Scientist: How can a helical minibinder cover a surface that mixes greasy side chains, charges and exposed backbone without stranding polar groups away from water? The target is a DUF971 domain-containing protein from Planctomycetota, possibly just one domain of it.

Target sequence: MVQPTELKLVDPSRLRIAWSDGEIREYSIHELRDRCPCATCRERRTAPPPPPTELPVLSPAETQPLRIVAMEPTGRYAYHIRFSDGHDTGIYTLDLLRELGSLPSEGAQ

Starting binder sequence: GSEEIIKDMKEFAKDDEAGKKFVKKLEELAKTPISDEELEDKVLKLLIKLLREMHDTEAVKYFFDEASKFVDAVKEERKNS

Here is the predicted structure of the unmutated complex.
């Protein structure tokens, strides 16, 4: 099974993962947050937007630039990622991490 | 061993239908004559299904951790049998 060999925040907005097969992928923190696989986030991606009169009230943490505050292995199959906006429900499988992000040689978009 | 890990997971999941279903399928996989690679793949697929169904993040984390230990125990038991 291909495994991460190094995880590094190359700057506050980008995560780099080196993999055991030699591949390197980079991830924007926003992409990781937008693609959180937890049940709540999956439901939100399929739901209609809330009405304008139901604007969310942001906590102080949510007014700051988004960043990863913790990333911990969860068994051998996933990482638990906690974000600076207080979101801590994200269990990212290694499969998902191999799908997201971009290869540096194929385009830094 | 693997039997004890299953027992603990069953107790943890006793009031959660998604968790109970996951543990039952995991136990059945351990009895199925498949390769270690197939076991890993099938366990991962069960975990992904659980992740999609269960809103309790600490419970999901628990099952990811315990499933990893379970797979290790099954592989070790197969090696010693």
């Amino acid at each position: 099974m291909v495994q991460p060999t190094e995880l590094k925040l190359v700057d506050p907005s980008r995560l780099r993962i080196a993999w055991s097969d030699g591949e390197i992928r980079e991830y924007s923190i926003h992409e990781l947050r937008d693609r959180c696989p937890c049940a709540t986030c999956r439901e939100r991606r399929t739901a209609p937007p809330p009405p304008p009169t139901e604007l969310p009230v942001l906590s102080p943490a949510e007014t700051q630039p988004l960043r990863i505050v913790a990333m911990e292995p969860t068994g051998r199959y996933a990482y638990h990622i906690r974000f600076s906006d207080g979101h801590d429900t994200g269990i990212y499988t290694l499969d998902l991490l191999r799908e997201l992000g971009s290869l540096p040689s194929e385009g830094a978009q | 061993g693997s039997e004890e890990i299953i027992k603990d997971m069953k107790e943890f999941a006793k009031d959660d239908e998604a968790g109970k279903k996951f543990v039952k399928k995991l136990e059945e996989l351990a009895k199925t004559p498949i390769s270690d690679e197939e076991l890993e793949d099938k366990v991962l697929k069960l975990l992904i299904k659980l992740l999609r169904e269960m809103h309790d993040t600490e419970a999901v984390k628990y099952f990811f951790d315990e499933a990893s230990k379970f797979v290790d125990a099954v592989k070790e038991e197969r090696k010693n049998s």

Colleague: The binder uses helices 3 and 4, mainly against the target's Tyr77, Ile91 and Thr93, with Arg76 and Arg42 flanking them. Every structure and binding effect here is a model's presumably reasonable guess, not a measurement.

Scientist: What happens with the binder's Glu40 to Asp in helix 3, plus Asp65 to Glu in helix 4?

Colleague: Predicted affinity increases. The shorter Asp40 keeps the salt bridge to the target's Arg76 and the hydrogen bond to Tyr77, and adds contact with Met1. Glu65 trades a hydrogen bond to the target's Gly75 backbone for packing against Thr74. Both edits carry forward, though neither can be credited alone.

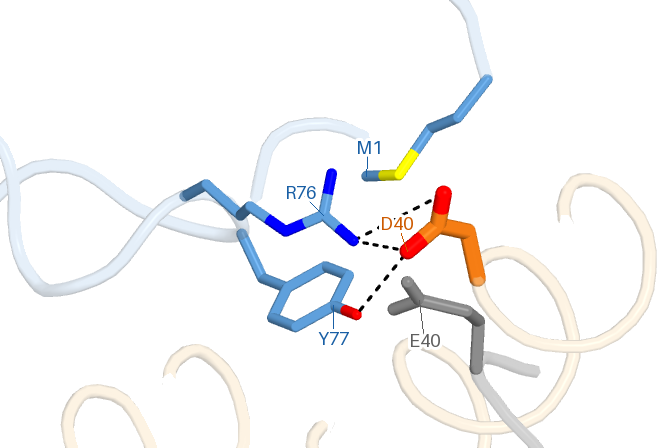
Glu40 to Asp beside Met1, Arg76 and Tyr77, with the old side chain gray, the new one orange and target residues blue. The close-ups each come from a single predicted structure, whose polar contacts are dashed; the text goes by what most predictions agree on, which may be fewer bonds.

Scientist: And Thr57 to Phe, in helix 4?

Colleague: The calculation favors it, so it joins the best design so far. Threonine touches the target's Thr89 and Ile91. The ring keeps both and reaches His80, probably covering more of that strand surface.

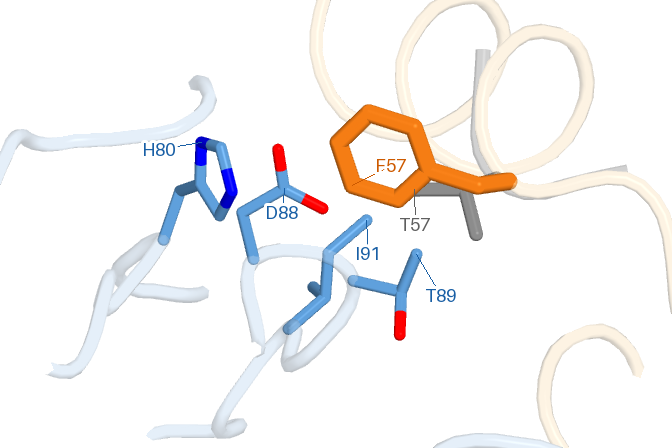
Thr57 to Phe beside the target's His80, Asp88, Thr89 and Ile91.

Scientist: What about Leu47 to Phe, in helix 3?

Colleague: Predicted affinity decreases sharply. Either residue touches the target's Tyr77, but now the binder's Ile48 loses Thr93 and its Phe64 loses Tyr77. The bulkier ring may disrupt its neighbors' packing.

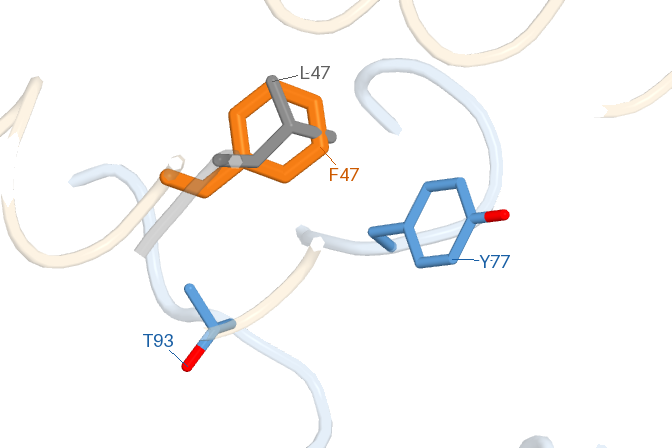
Leu47 to Phe beside the target's Tyr77 and Thr93.

Scientist: Suppose we combine Ile48 to Leu in helix 3 with Ser68 to Ile in helix 4?

Colleague: That variant is strongly disfavored, and the model cannot place it reliably. Ile48 normally rests on the target's Thr93 and Asp95, while Ser68 fits against Gly75 and Arg76, hydrogen-bonding to the latter's backbone. Isoleucine lacks that hydroxyl and needs more room, but either edit could be responsible.

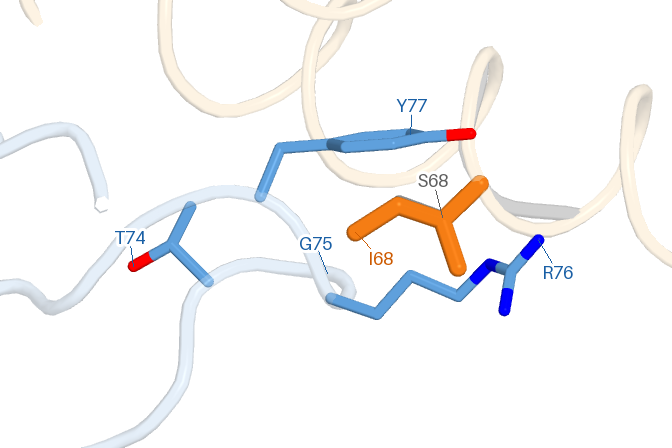
Ser68 to Ile, overlaid on the earlier pose, beside the target's Thr74, Gly75, Arg76 and Tyr77.

Scientist: How do Phe57 to Met and Glu65 to His fare together?

Colleague: They are expected to hurt. Met57 keeps the target's Thr89 and Ile91 but misses His80. His65 retains Thr74 and hydrogen-bonds to the Gly75 backbone. Losing the ring is a plausible cause, though the pairing leaves that open.

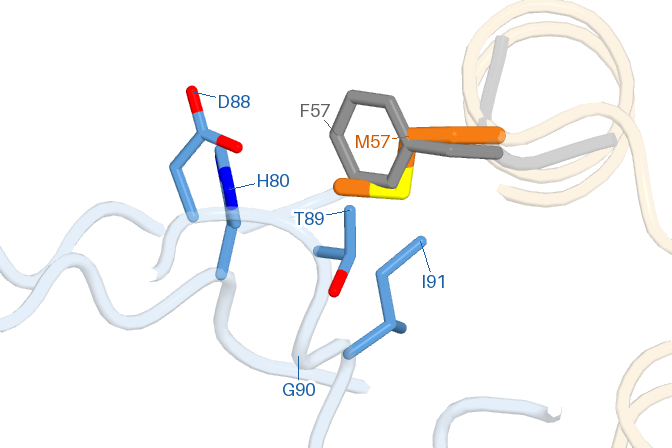
Phe57 to Met beside the target's His80, Asp88, Thr89, Gly90 and Ile91.

Scientist: And Phe57 to Thr with Glu65 to Asp?

Colleague: Predicted affinity decreases with these starting residues restored. Asp65 exchanges the target's Thr74 for its old Gly75 hydrogen bond, and Thr57 falls short of His80. The binder's Lys61 picks up His80 and Ile91, apparently without compensating.

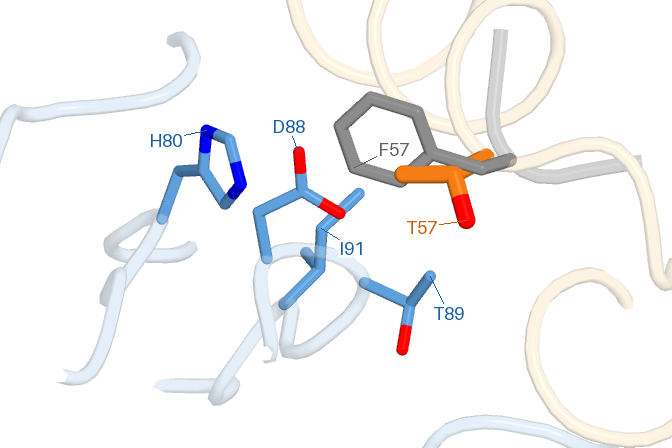
Phe57 to Thr beside the target's His80, Asp88, Thr89 and Ile91.

Scientist: Farther along helix 4, what about Asp72 to Ile and Lys75 to Glu?

Colleague: The prediction is essentially unchanged, so neither is kept. Ile72 merely leans on the target's Arg76, giving up a salt bridge, while Glu75 replaces a nearby like charge with a new bridge. The effects may cancel.

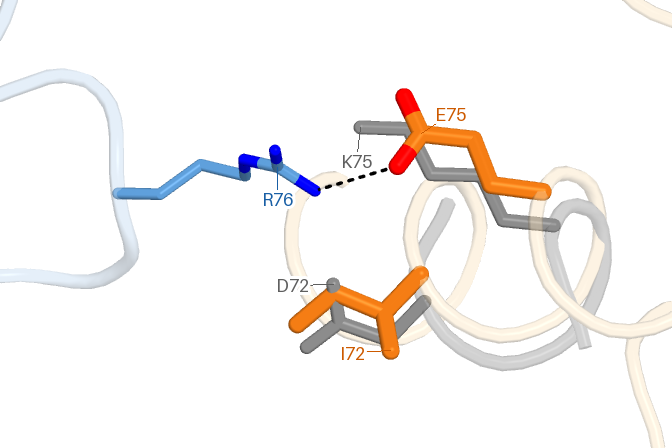
Asp72 to Ile and Lys75 to Glu beside the target's Arg76.

Scientist: What does Val71 to Asn do in the same helix?

Colleague: It is expected to hurt badly, and no trustworthy binding arrangement emerges. Valine only grazes the target's Arg76 and Tyr77, so contacts explain little. Perhaps it supports the binder's own helical packing, which polar asparagine would suit poorly.

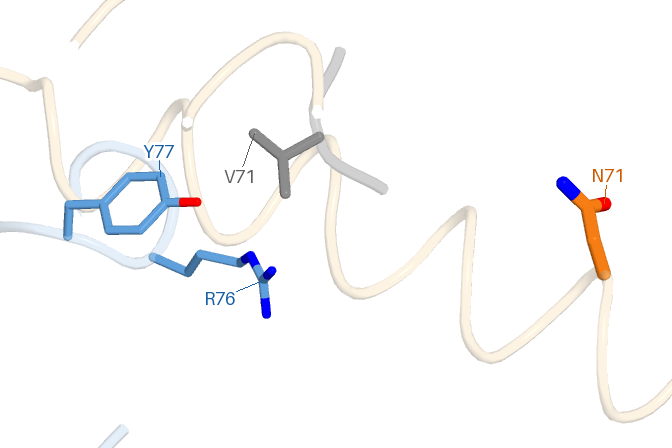
Val71 to Asn, overlaid on the earlier pose, beside the target's Arg76 and Tyr77.

Scientist: And Arg52 to Asp, in helix 3?

Colleague: The calculation is indifferent, and arginine stays. It hardly meets the target's Arg42, and Asp52 bonds to that residue through its own backbone. Reversing the charge yields no salt bridge.

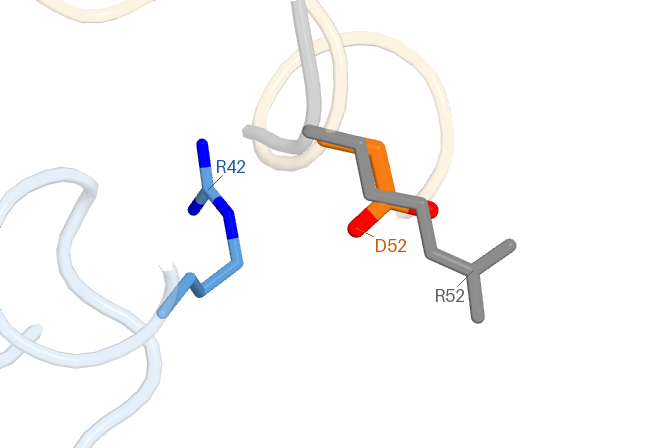
Arg52 to Asp beside the target's Arg42.

Scientist: Next door, how does Leu51 to Gln fare?

Colleague: It is expected to help, and it carries forward. Glutamine keeps leucine's contact with the target's Pro37 and adds hydrogen bonds to the Ile91 backbone and, through its own backbone, to Arg42. Its amide seems to satisfy a backbone group that leucine cannot.

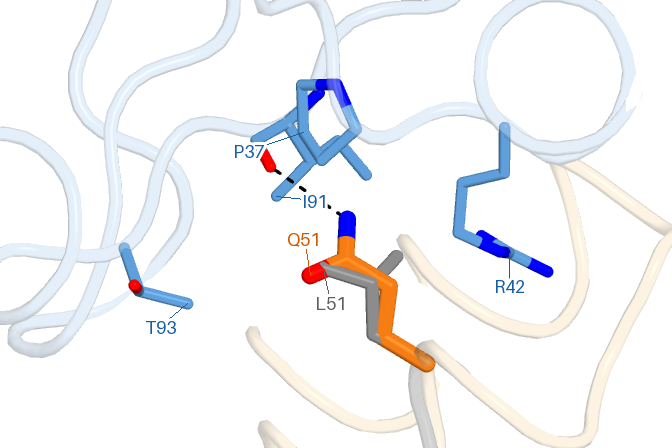
Leu51 to Gln beside the target's Pro37, Arg42, Ile91 and Thr93.

Scientist: What about Phe57 to Ile?

Colleague: This edit is disfavored. Isoleucine holds the target's Thr89 and Ile91 but, like threonine and methionine, misses His80. That suggests the ring's reach matters beyond simple greasiness.

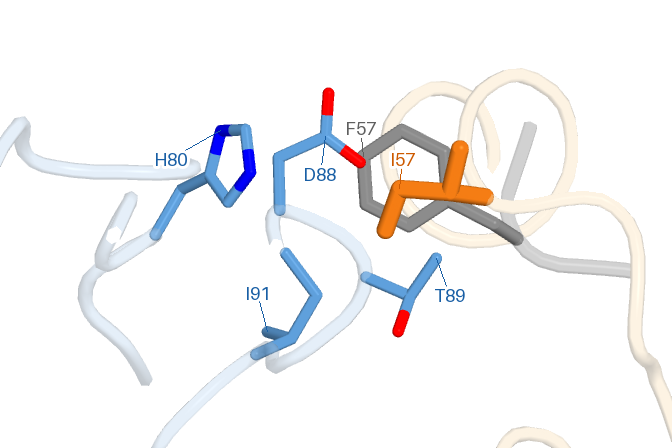
Phe57 to Ile beside the target's His80, Asp88, Thr89 and Ile91.

Scientist: And Gln51 to Ile?

Colleague: Predicted affinity decreases. Both hydrogen bonds and the contact with the target's Pro37 vanish, leaving isoleucine just brushing Arg42 and Ile91. A branched hydrocarbon appears ill suited to this polar spot.

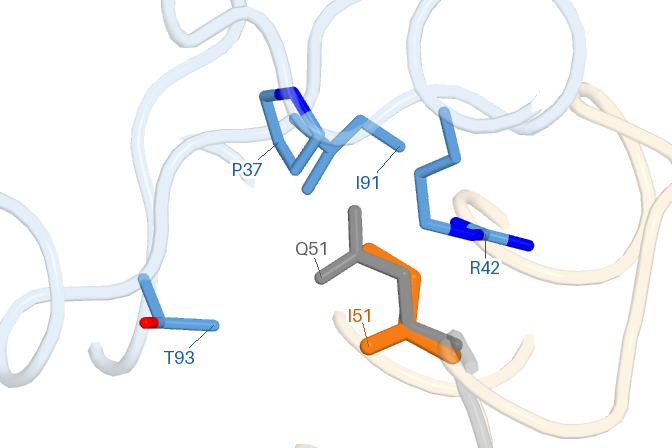
Gln51 to Ile beside the target's Pro37, Arg42, Ile91 and Thr93.

Scientist: How about Gln51 to Asn?

Colleague: The calculation disfavors it. Asparagine still bonds to the target's Ile91 backbone but loses Pro37 and Arg42. One methylene shorter, it suggests that length matters alongside the amide.

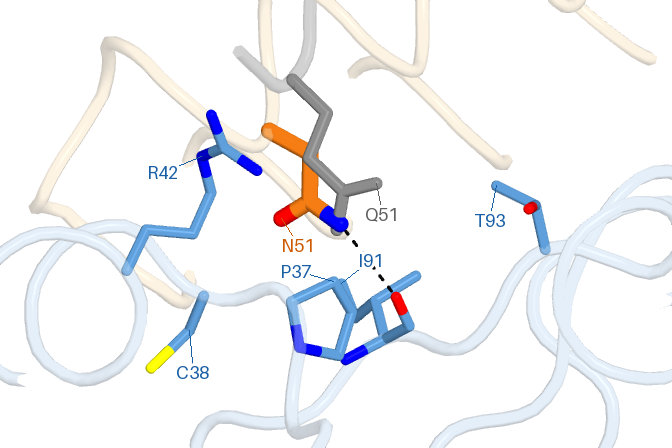
Gln51 to Asn beside the target's Pro37, Cys38, Arg42, Ile91 and Thr93.

Scientist: What comes of Glu37 to Arg, in the binder's helix 3?

Colleague: Predicted affinity holds about level, so glutamate remains. Its hydrogen bond to the target's Met1 backbone gives way to a glancing contact. That bond, at the chain's exposed end, probably contributes little.

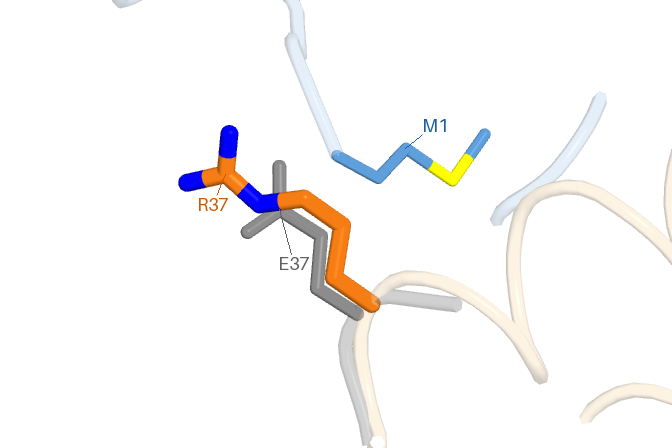
Glu37 to Arg beside the target's Met1.

Scientist: And Asp40 to Ala with Asp41 to Asn, also in helix 3?

Colleague: Predicted affinity decreases steeply. Ala40 still touches the target's Tyr77 but loses that hydrogen bond, the Arg76 salt bridge and Met1. The binder's Val43 and Leu47 also leave Tyr77, while its Gln51 gains contacts, suggesting a shifted helix. Position 41 only skims Met1 either way, so position 40 is the likelier cause.

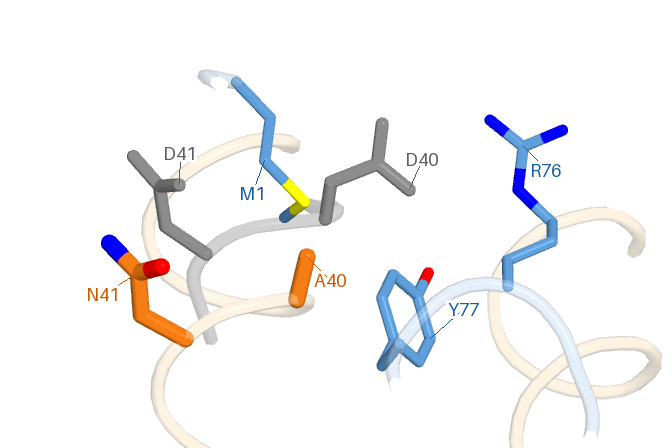
Asp40 to Ala and Asp41 to Asn beside the target's Met1, Arg76 and Tyr77.

Scientist: What about Asp40 to Phe alone?

Colleague: It is heavily disfavored. The ring preserves packing with the target's Met1 and Tyr77, but the Arg76 salt bridge disappears, and Tyr77 now bonds to the binder's backbone instead. Packing apparently cannot replace the carboxylate.

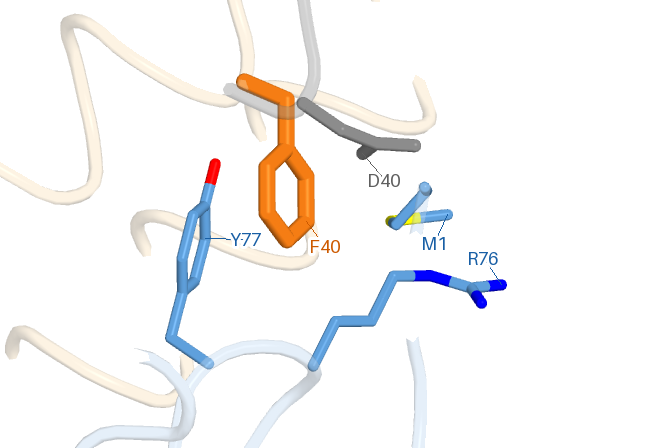
Asp40 to Phe beside the target's Met1, Arg76 and Tyr77.

Scientist: And Leu44 to Arg in helix 3, with Lys75 to Tyr?

Colleague: The calculation shows no real change, and neither is adopted. Arg44 keeps the target's Met1 and Tyr77 and trades Thr93 for a salt bridge with Asp95. Tyr75 removes the like charge near Arg76 but scarcely reaches it. Packing lost by the binder's Asp40, Ile48 and Gln51 may offset any gains.

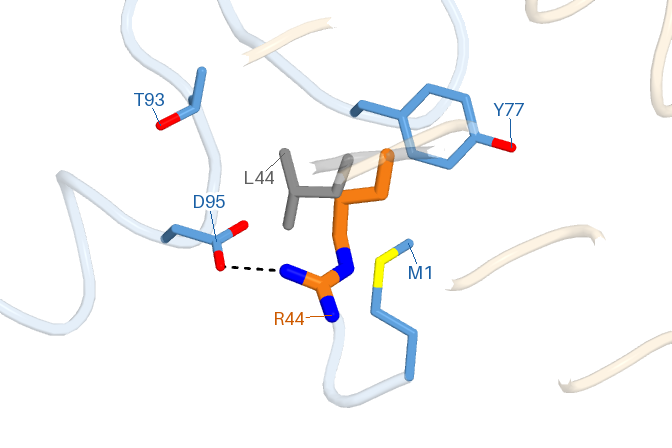
Leu44 to Arg beside the target's Met1, Tyr77, Thr93 and Asp95.

Scientist: Which design comes out best overall?

Colleague: The one carrying Glu40 to Asp, Leu51 to Gln, Thr57 to Phe and Asp65 to Glu. Its modelled interface is confident, and its predicted binding is far better than the start's.

Final binder sequence: GSEEIIKDMKEFAKDDEAGKKFVKKLEELAKTPISDEELDDKVLKLLIKLQREMHDFEAVKYFFEEASKFVDAVKEERKNS

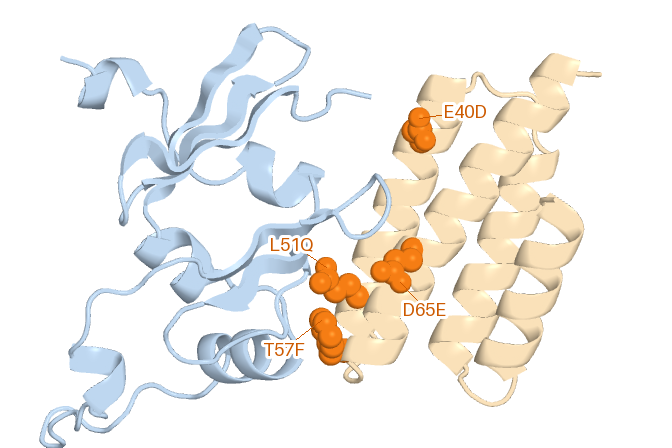
The final complex, with the target pale blue, the binder pale orange and side chains that differ from the start as orange spheres.

Scientist: So what does this target want from a binder?

Colleague: The predictions favor a nonpolar core, with the binder's Val43, Leu44, Leu47, Ile48, Val60 and Phe64 covering the target's Tyr77, Ile91 and Thr93. Around it, they favor a carboxylate at binder position 40 for Arg76 and Tyr77, glutamine at 51 to span Pro37 and the Ile91 backbone, and an aromatic ring at 57 to reach His80. They disfavor phenylalanine at 40 or 47, isoleucine or asparagine at 51, and asparagine replacing Val71. Keeping Ile48 and a small hydroxyl at 68 looks prudent, although those were only changed together. The charge changes at binder positions 37, 44, 52, 72 and 75 bring no predicted gain in the combinations tried.